Mutating a nanobody against a four-helix bundle protein

The starting design is a nanobody (VHH) that lies across the helices of its target, a four-helix bundle protein from Chitinophagaceae. All structures and binding outcomes here are computational estimates, and none has been measured.

Target: MFLQLNHQKLHAYTLSRLLVKECYIVVKRFPPDERFALIQQIKRASLSVCLNIAEGASRKSEQERKRFYEIARGSIVEIDAAFDLANDLGYCSETDVTNLSPLMKQTFAILSKLITMDTGSPNFRNP

Starting nanobody: DVQLQASGGGSVQAGGSLRLSCVASQNISSLYGLGWYRQVPGSQRERVALILEDVTFYAGSVEGRFTISRDNAKNSIYLQMNNLKPEDSAVYYCRASDFTEYWGQGTQVTVSS

The two are predicted to dock like this:
């Protein structure tokens, strides 16, 4: 909000902010016993997605940008696995995560594209 | 407690258009998620269109044909459905969410070939 950097205009960054917001909403339905366990893990991983996209976008080196985008994408995988566990434990239903599904899929897809472009695809255009 | 009233359904020939409306009992500007879902008897309810703040999402089967919109001044959510197909026949439900989710009563859309 203060620096008006290029990452604030990225579609991946916009989606990741909504992803964080949605994760925080959904975990409010979890039992309080999970406050320092599954809830904390989901919140941490969701923040990691957003912050690593911002960090990567600020780097001049293609290799450094790829490194941060890979961390962000890995954090999305971590969120996905954590919600598998939440579902197994009966903490949420499919209707509880209906907003989260498209956020997860699109943010993952955009990051995967950015990482592949950073691995030297000669004709890849940045979307 | 948000109450949603859906309307605008009906019968239409394939290739036709319909506009669904959903009026909320309170200010929708404070609501986070706004969407349209549809259900055919014997099937699960599927997401058709969703607004999260300024970002919209569509089911692949309706992308390019349907447009979701909101009018905060009228406390209304709309679904413009163009180039309708028989496969679009269903009961359509609007949904709004804050901490709790709210559903409209549904409106029937029937598309004949």
């Amino acid at each position: 909000m203060f620096l008006q950097l290029n990452h604030q205009k990225l579609h991946a960054y916009t989606l990741s902010r909504l992803l964080v917001k949605e994760c925080y909403i959904v975990v409010k339905r979890f039992p309080p016993d999970e406050r320092f366990a599954l809830i904390q893990q989901i919140k941490r991983a969701s923040l990691s997605v957003c912050l690593n996209i911002a960090e990567g976008a600020s780097r001049k080196s293609e290799q450094e940008r790829k490194r941060f985008y890979e961390i962000a994408r890995g954090s999305i995988v971590e969120i996905d696995a954590a919600f598998d566990l939440a579902n197994d434990l009966g903490y949420c239903s499919e209707t509880d995560v209906t907003n989260l599904s498209p956020l997860m899929k699109q943010t993952f897809a955009i990051l995967s594209k950015l990482i592949t472009m950073d691995t030297g695809s000669p004709n890849f255009r940045n979307p | 407690d948000v109450q949603l009233q859906a309307s605008g359904g009906g019968s239409v020939q394939a290739g036709g258009s319909l506009r669904l409306s959903c009026v909320a009992s309170q200010n929708i500007s404070s609501l986070y998620g706004l969407g349209w879902y549809r259900q055919v008897p014997g099937s699960q309810r599927e997401r058709v269109a969703l607004i999260l703040e300024d970002v919209t999402f569509y089911a692949g089967s309706v992308e390019g044909r349907f447009t979701i919109s909101r009018d905060n001044a009228k406390n209304s959510i709309y679904l413009q459905m163009n180039n309708l197909k028989p496969e679009d026949s269903a009961v359509y439900y609007c949904r709004a969410s804050d901490f709790t989710e709210y559903w409209g009563q549904g409106t029937q859309v029937t598309v004949s070939s």

Numbering is sequential along each chain, with no antibody scheme. The binder's CDR2 covers the target's L15, L18, P102 and L103, while CDR1 and CDR3 meet the target's K21, I25, K28 and R29. Binder framework residues Y37 and R47 hydrogen-bond to the target's T98. Mutations are always in the binder, and each mutant is built from and compared with the current lead, initially the starting design.

Problem: We change E to V at position 53 and F to M at position 57. E53 touches the target's L18 and salt-bridges its K21; F57 rests on its L15, P102, L103 and Q106. Is predicted binding more or less avid?

Solution: Much less avid, it seems, with no reliable pose. Losing either the charge pair or the broad aromatic contact could be responsible.

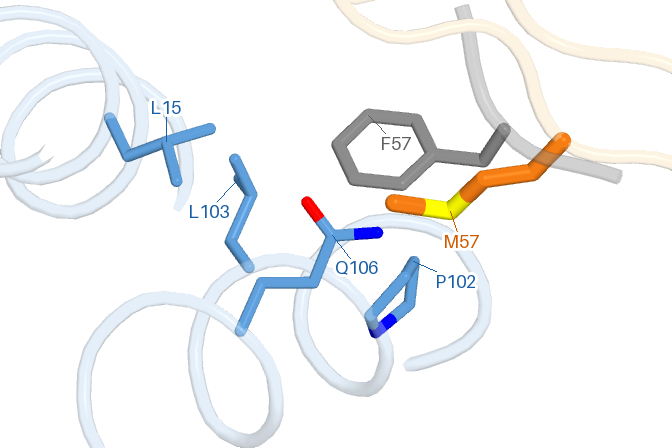
F to M at position 57 beside the target's L15, P102, L103 and Q106, with old side chains gray, new ones orange and target residues blue. Only one of the repeated predictions is pictured each time, with dashes for its possible hydrogen bonds; the description keeps to bonds found in a majority of the models.

Problem: What happens to predicted binding with D to Q at position 98 and E to D at position 101? The old residues only graze the target's I25 and T95, respectively.

Solution: It improves, and this mutant becomes the current lead. Q98 still grazes I25, and D101 brushes the target's R29 and T95. Such faint contacts do not explain the gain.

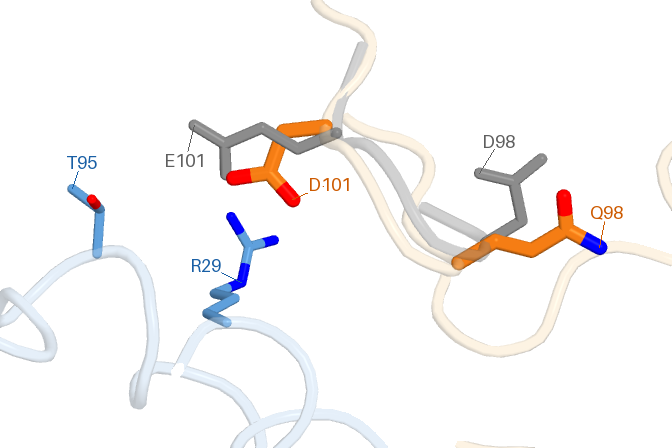
D to Q at position 98 and E to D at position 101, with the target's R29 and T95.

Problem: In CDR3, S97 hydrogen-bonds to the target's N99, while Q98 and T100 skim its I25 and R29. Are S to H at position 97, Q to D at position 98 and T to W at position 100 predicted to make the binder stickier?

Solution: No, likely far less sticky. The model finds no convincing pose, and the three mutations cannot yet be separated.

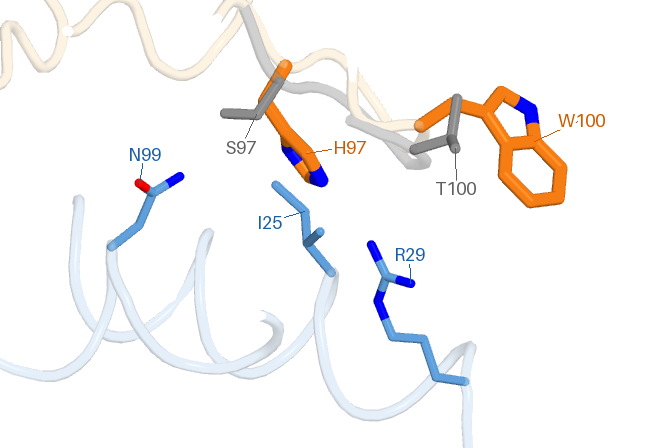
S to H at position 97 and T to W at position 100, with the target's I25, R29 and N99.

Problem: After only T to W at position 100, where threonine skims the target's R29, is predicted binding more or less avid?

Solution: Far less avid, with no dependable pose. Tryptophan may crowd the interface or distort CDR3, and could alone account for the previous result.

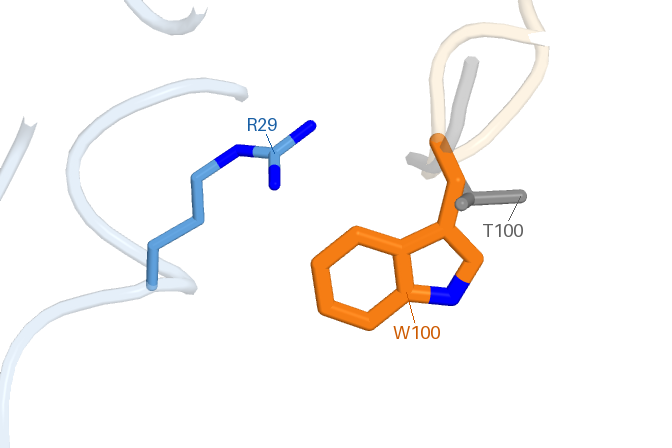
T to W at position 100, beside the target's R29.

Problem: G33 has no stable target contact, L50 leans on the target's N99, and E53 meets its L18 and K21. What happens to predicted binding with G to N at position 33, L to Q at position 50 and E to V at position 53?

Solution: It gets much weaker, and the pose is uncertain. Both mutants with V53 give up the salt bridge to K21, a plausible cause, though neither isolates it.

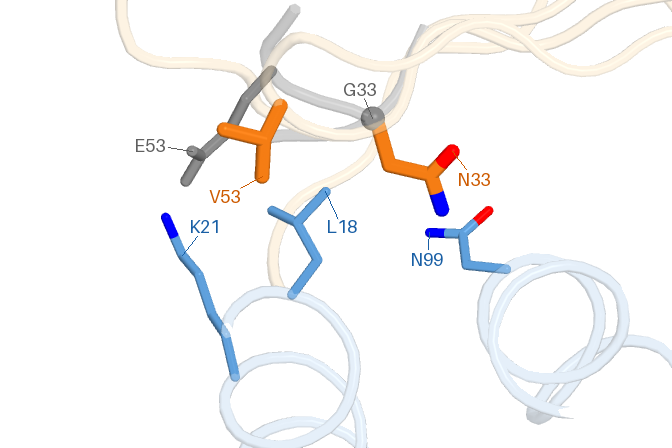
G to N at position 33 and E to V at position 53, with the target's L18, K21 and N99.

Problem: F99 lies against the target's I25 and K28, and its backbone hydrogen-bonds to the target's R29, which T100 brushes. Should F to Y at position 99 with T to W at position 100 make the modelled binder stickier?

Solution: No, likely far less sticky, with no settled pose. W100 is damaging by itself, so we learn little about tyrosine.

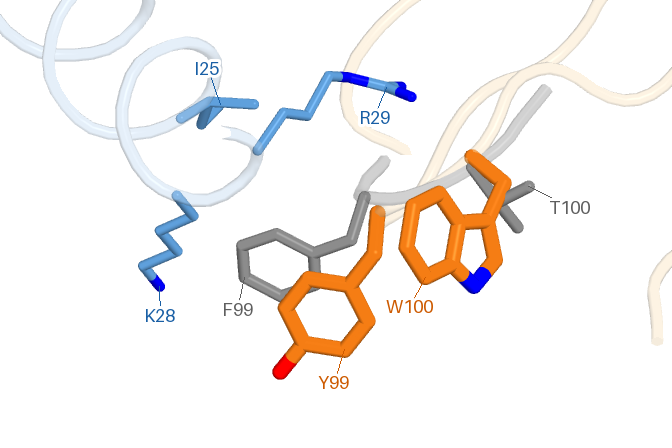
F to Y at position 99 and T to W at position 100, with the target's I25, K28 and R29.

Problem: We change E to R at position 53, V to Q at position 55 and Q to D at position 98. E53 pairs with the target's K21, both E53 and V55 touch its L18, and Q98 grazes its I25. Is predicted binding more or less avid?

Solution: More avid, it seems, and this becomes the current lead. R53 keeps the L18 contact despite nearing the target's positive R17 and K21. Q55 hydrogen-bonds to the target's H11 and touches its T14, L15 and L18. The binder's D98 now salt-bridges K21 and its D101 bridges the target's R29, though its R47 and F99 each lose a hydrogen bond. D98 may be taking over the job of E53, but no mutation can claim sole credit.

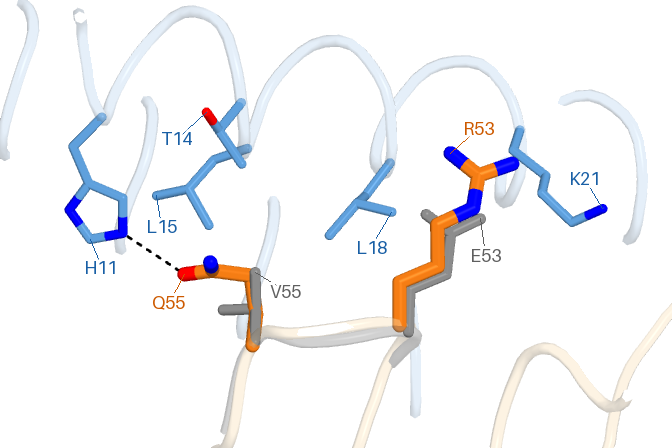
E to R at position 53 and V to Q at position 55, with the target's H11, T14, L15, L18 and K21.

Problem: Q55 reaches the target's H11, T14, L15 and L18. What happens to predicted binding with Q to V at position 55?

Solution: Nothing really; it is roughly unchanged, and the current lead stays. Valine touches only L18, so glutamine's extra contacts apparently add little.

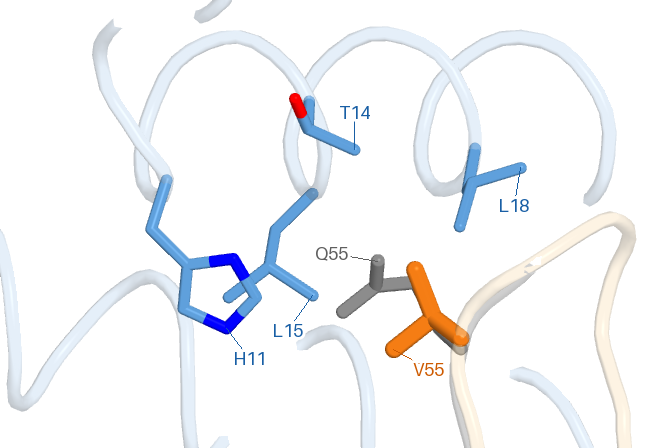
Q to V at position 55, with the target's H11, T14, L15 and L18.

Problem: Is L to T at position 50, where leucine leans on the target's N99, predicted to make the binder stickier?

Solution: Yes, likely stickier, giving a new current lead. T50 only grazes N99, and the binder's R47 and Q55 lose contacts, so the contacts do not explain the gain. A smaller, polar residue may simply suit the space beside an asparagine.

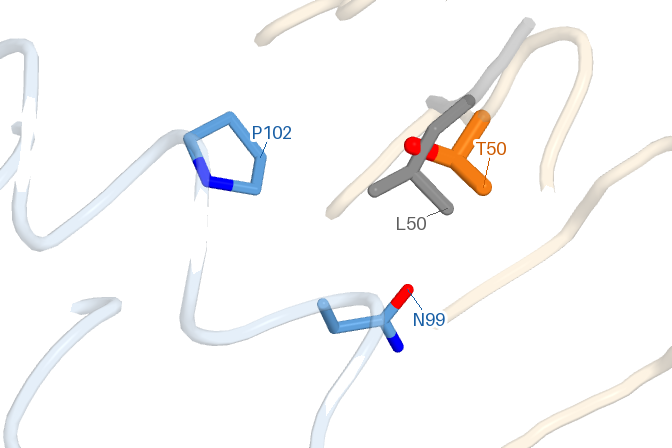
L to T at position 50, with the target's N99 and P102.

Problem: Y32 covers the target's K21, E22 and I25 and hydrogen-bonds to E22; D98 salt-bridges K21. After Y to K at position 32 and D to G at position 98, is predicted binding more or less avid?

Solution: Much less avid, with no trustworthy pose. An aromatic ring and an acid are gone, and the added positive charge may be unwelcome near K21.

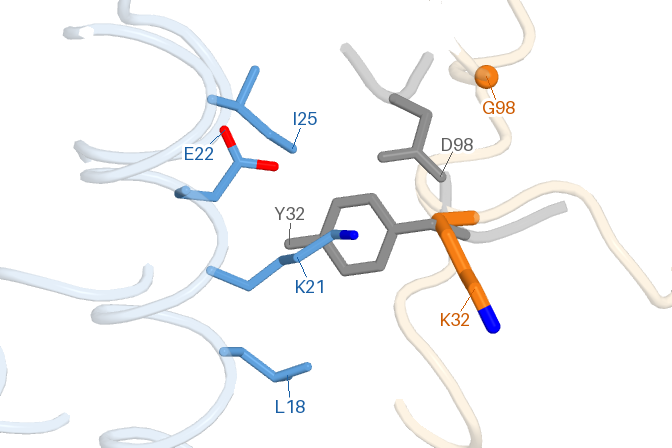
Y to K at position 32 and D to G at position 98, with the target's L18, K21, E22 and I25.

Problem: L52 nestles against the target's N99 and L103. What happens to predicted binding with L to F at position 52?

Solution: It gets much weaker, and no clear pose emerges. Both residues are hydrophobic, so the site probably selects for leucine's size and shape.

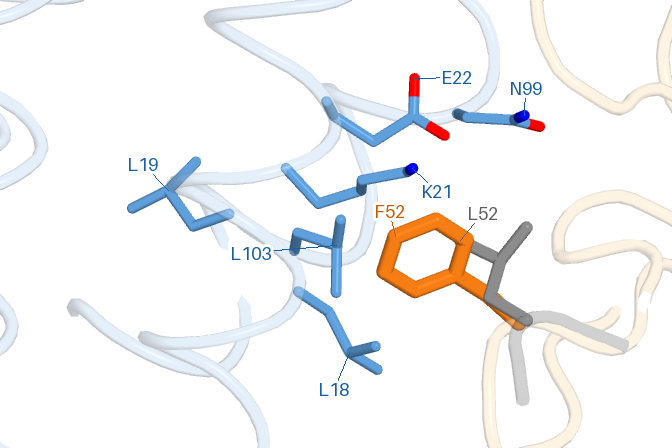
L to F at position 52, with the target's L18, E22, N99 and L103.

Problem: D98 pairs with the target's K21. Is D to S at position 98 predicted to make the binder stickier?

Solution: No, likely far less sticky. Serine merely brushes the target's I25 and R29, and the binder's Y32 shifts its contacts. The lost salt bridge is the likely cause; neutral Q98 was tolerated earlier, but E53 then paired with K21.

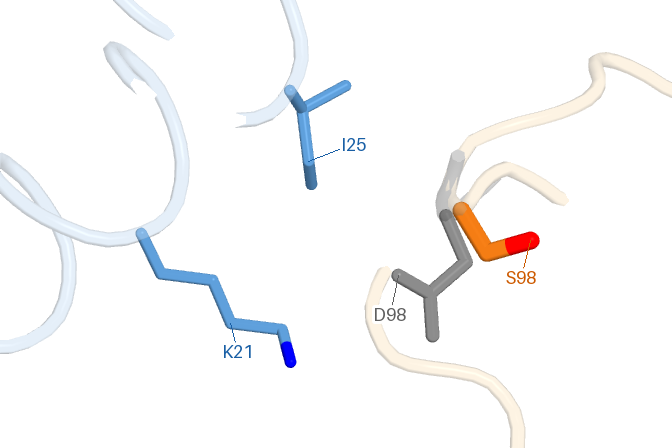
D to S at position 98, with the target's K21 and I25.

Problem: Q55 now touches the target's T14 and L18, and F99 its I25 and K28. After Q to V at position 55 and F to Y at position 99, is predicted binding more or less avid?

Solution: Apparently neither, so the current lead stays. V55 keeps L18, which the binder's L52 also reaches, and Y99 keeps I25 and K28. Either aromatic ring seems to serve.

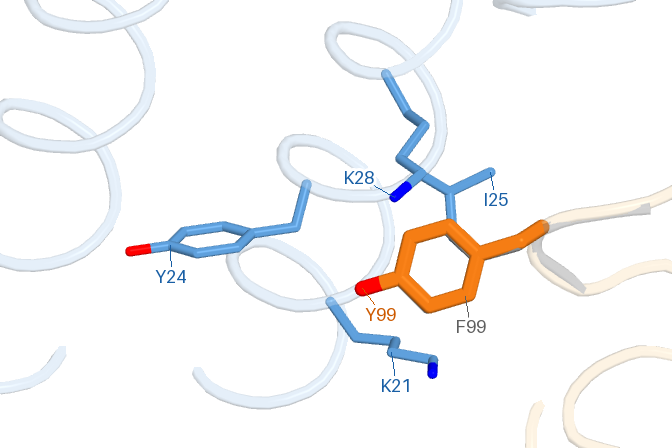
F to Y at position 99, with the target's K21, Y24, I25 and K28.

Problem: What happens to predicted binding with Q to V at position 55, F to Y at position 99 and S to H at position 97? Q55 and F99 sit as before, and S97 now only skims the target's N99.

Solution: It improves, and all three mutations enter the current lead. H97 rests against the target's E22 and hydrogen-bonds to it, though the binder's Y37 loses its bond to the target's T98. Only histidine distinguishes this mutant from the previous one, so it earns the credit, probably by reaching an acid that serine cannot.

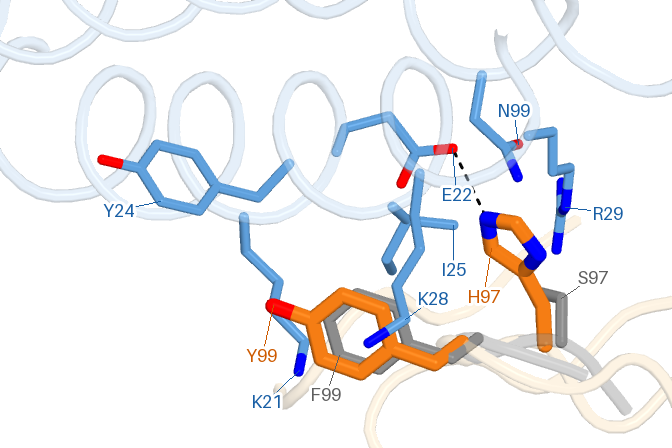
S to H at position 97 and F to Y at position 99, with the target's E22, I25, K28 and N99.

Problem: L52 contacts the target's L18, N99 and L103, and R53 its L18; D101 salt-bridges its R29 but sits near its acidic D96. Are L to Y at position 52, R to K at position 53 and D to Y at position 101 predicted to make the binder stickier?

Solution: No, likely far less sticky, with no reliable pose. Tyrosine at 52 may fit as poorly as phenylalanine, and losing the R29 bridge could add to the cost.

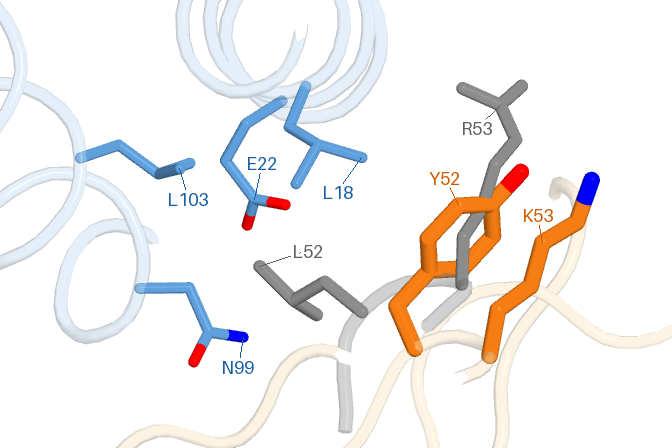
L to Y at position 52 and R to K at position 53, with the target's L18, E22, N99 and L103.

Problem: R53 lies on the target's L18, and Y99 on its I25 and K28. After R to P at position 53 and Y to F at position 99, is predicted binding more or less avid?

Solution: Much less avid, it seems. P53 keeps L18 and F99 adds the target's Y24, but the binder's L52 and F57 lose the target's L103 and L15, respectively. F99 served earlier leads, so proline reshaping CDR2 is the likelier cause.

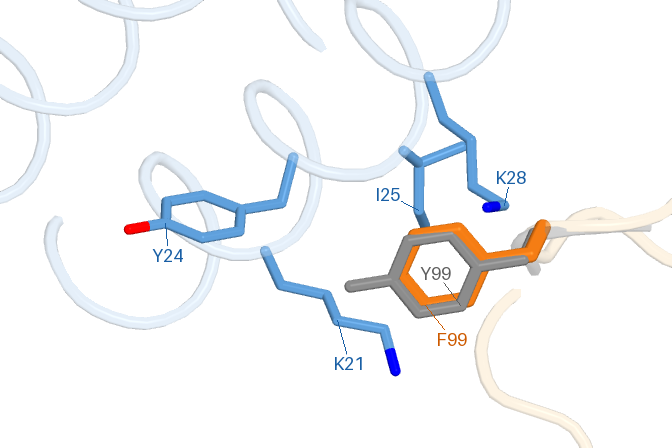
Y to F at position 99, with the target's K21, Y24, I25 and K28.

Problem: L52 and F57 cover the target's leucine-rich patch, and the binder's R95 sits near the target's like-charged R29. What happens to predicted binding with L to Q at position 52, F to P at position 57 and R to G at position 95?

Solution: It gets much weaker, and the pose is unresolved. Stripping the hydrophobic cover probably outweighs any relief from repulsion.

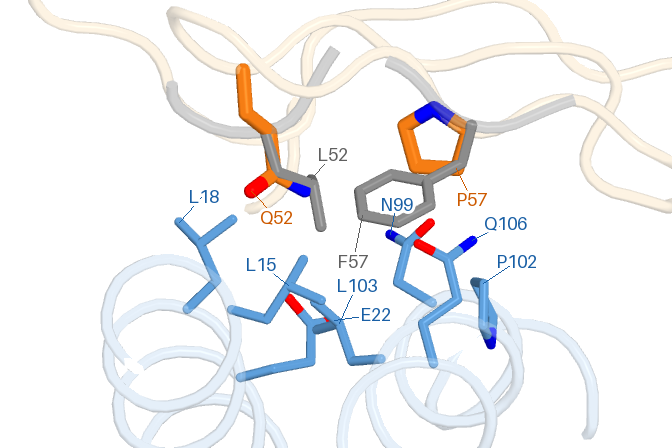
L to Q at position 52 and F to P at position 57, with the target's L15, L18, P102 and L103.

Problem: L52 meets the target's L18, N99 and L103, D98 bonds to its K21 and R29, and Y99 lies on its I25 and K28. Should L to S at position 52, D to W at position 98 and Y to R at position 99 make the modelled binder stickier?

Solution: No, likely far less sticky, with no convincing pose. Reduced packing, the lost acid or a positive charge near K28 could each contribute.

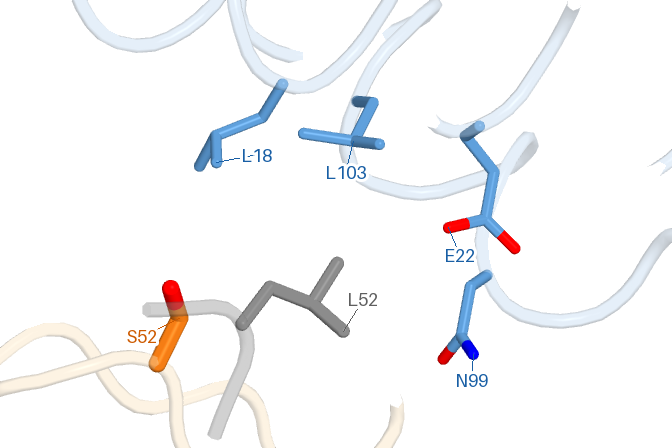
L to S at position 52, with the target's L18, E22, N99 and L103.

Problem: H97 hydrogen-bonds to the target's E22, and D101 salt-bridges its R29. After H to F at position 97 and D to W at position 101, is predicted binding more or less avid?

Solution: Far less avid, with no dependable pose. Bulky rings probably suit these charged partners poorly, though the two effects cannot be separated.

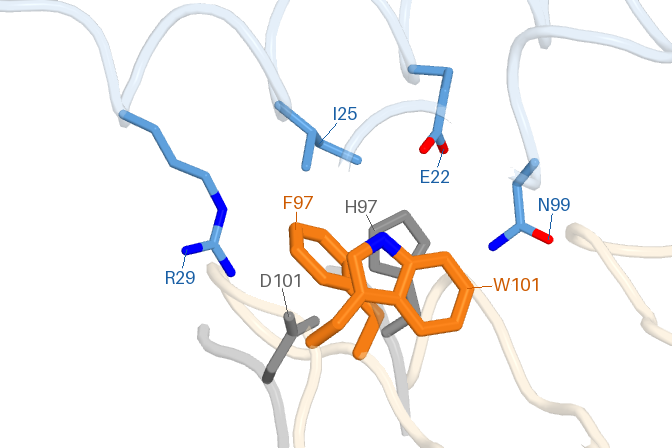
H to F at position 97 and D to W at position 101, with the target's E22, I25, R29 and N99.

The best design is the lead that introduced H97. It differs from the start at T50, R53, V55, H97, Y99 and D101, and is predicted to bind far better, in a well-defined pose.

Final nanobody: DVQLQASGGGSVQAGGSLRLSCVASQNISSLYGLGWYRQVPGSQRERVATILRDVTFYAGSVEGRFTISRDNAKNSIYLQMNNLKPEDSAVYYCRAHDYTDYWGQGTQVTVSS

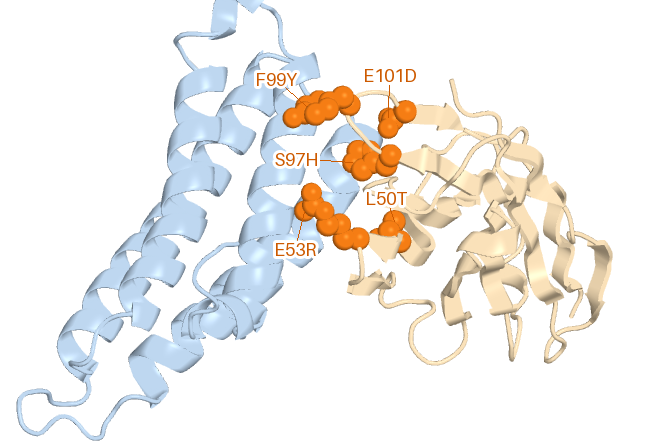
The whole final complex, with the target pale blue, the binder pale orange and side chains that differ from the start as orange spheres.

The predictions favor hydrophobic cover for the target's L15, L18, P102 and L103, supplied by the binder's L52 and F57, with valine or glutamine at 55. They favor aromatic residues at binder positions 32 and 99 over the target's I25, and threonine at 50 beside its N99, near the framework contacts of Y37 and R47. The target's charges call for matching partners: an acid for K21, best supported at binder position 98, histidine at 97 for E22, and probably aspartate at 101 for R29. The predictions argue against tryptophan at 100, replacing L52, leaving the target's K21 unpaired and, less certainly, proline at 53.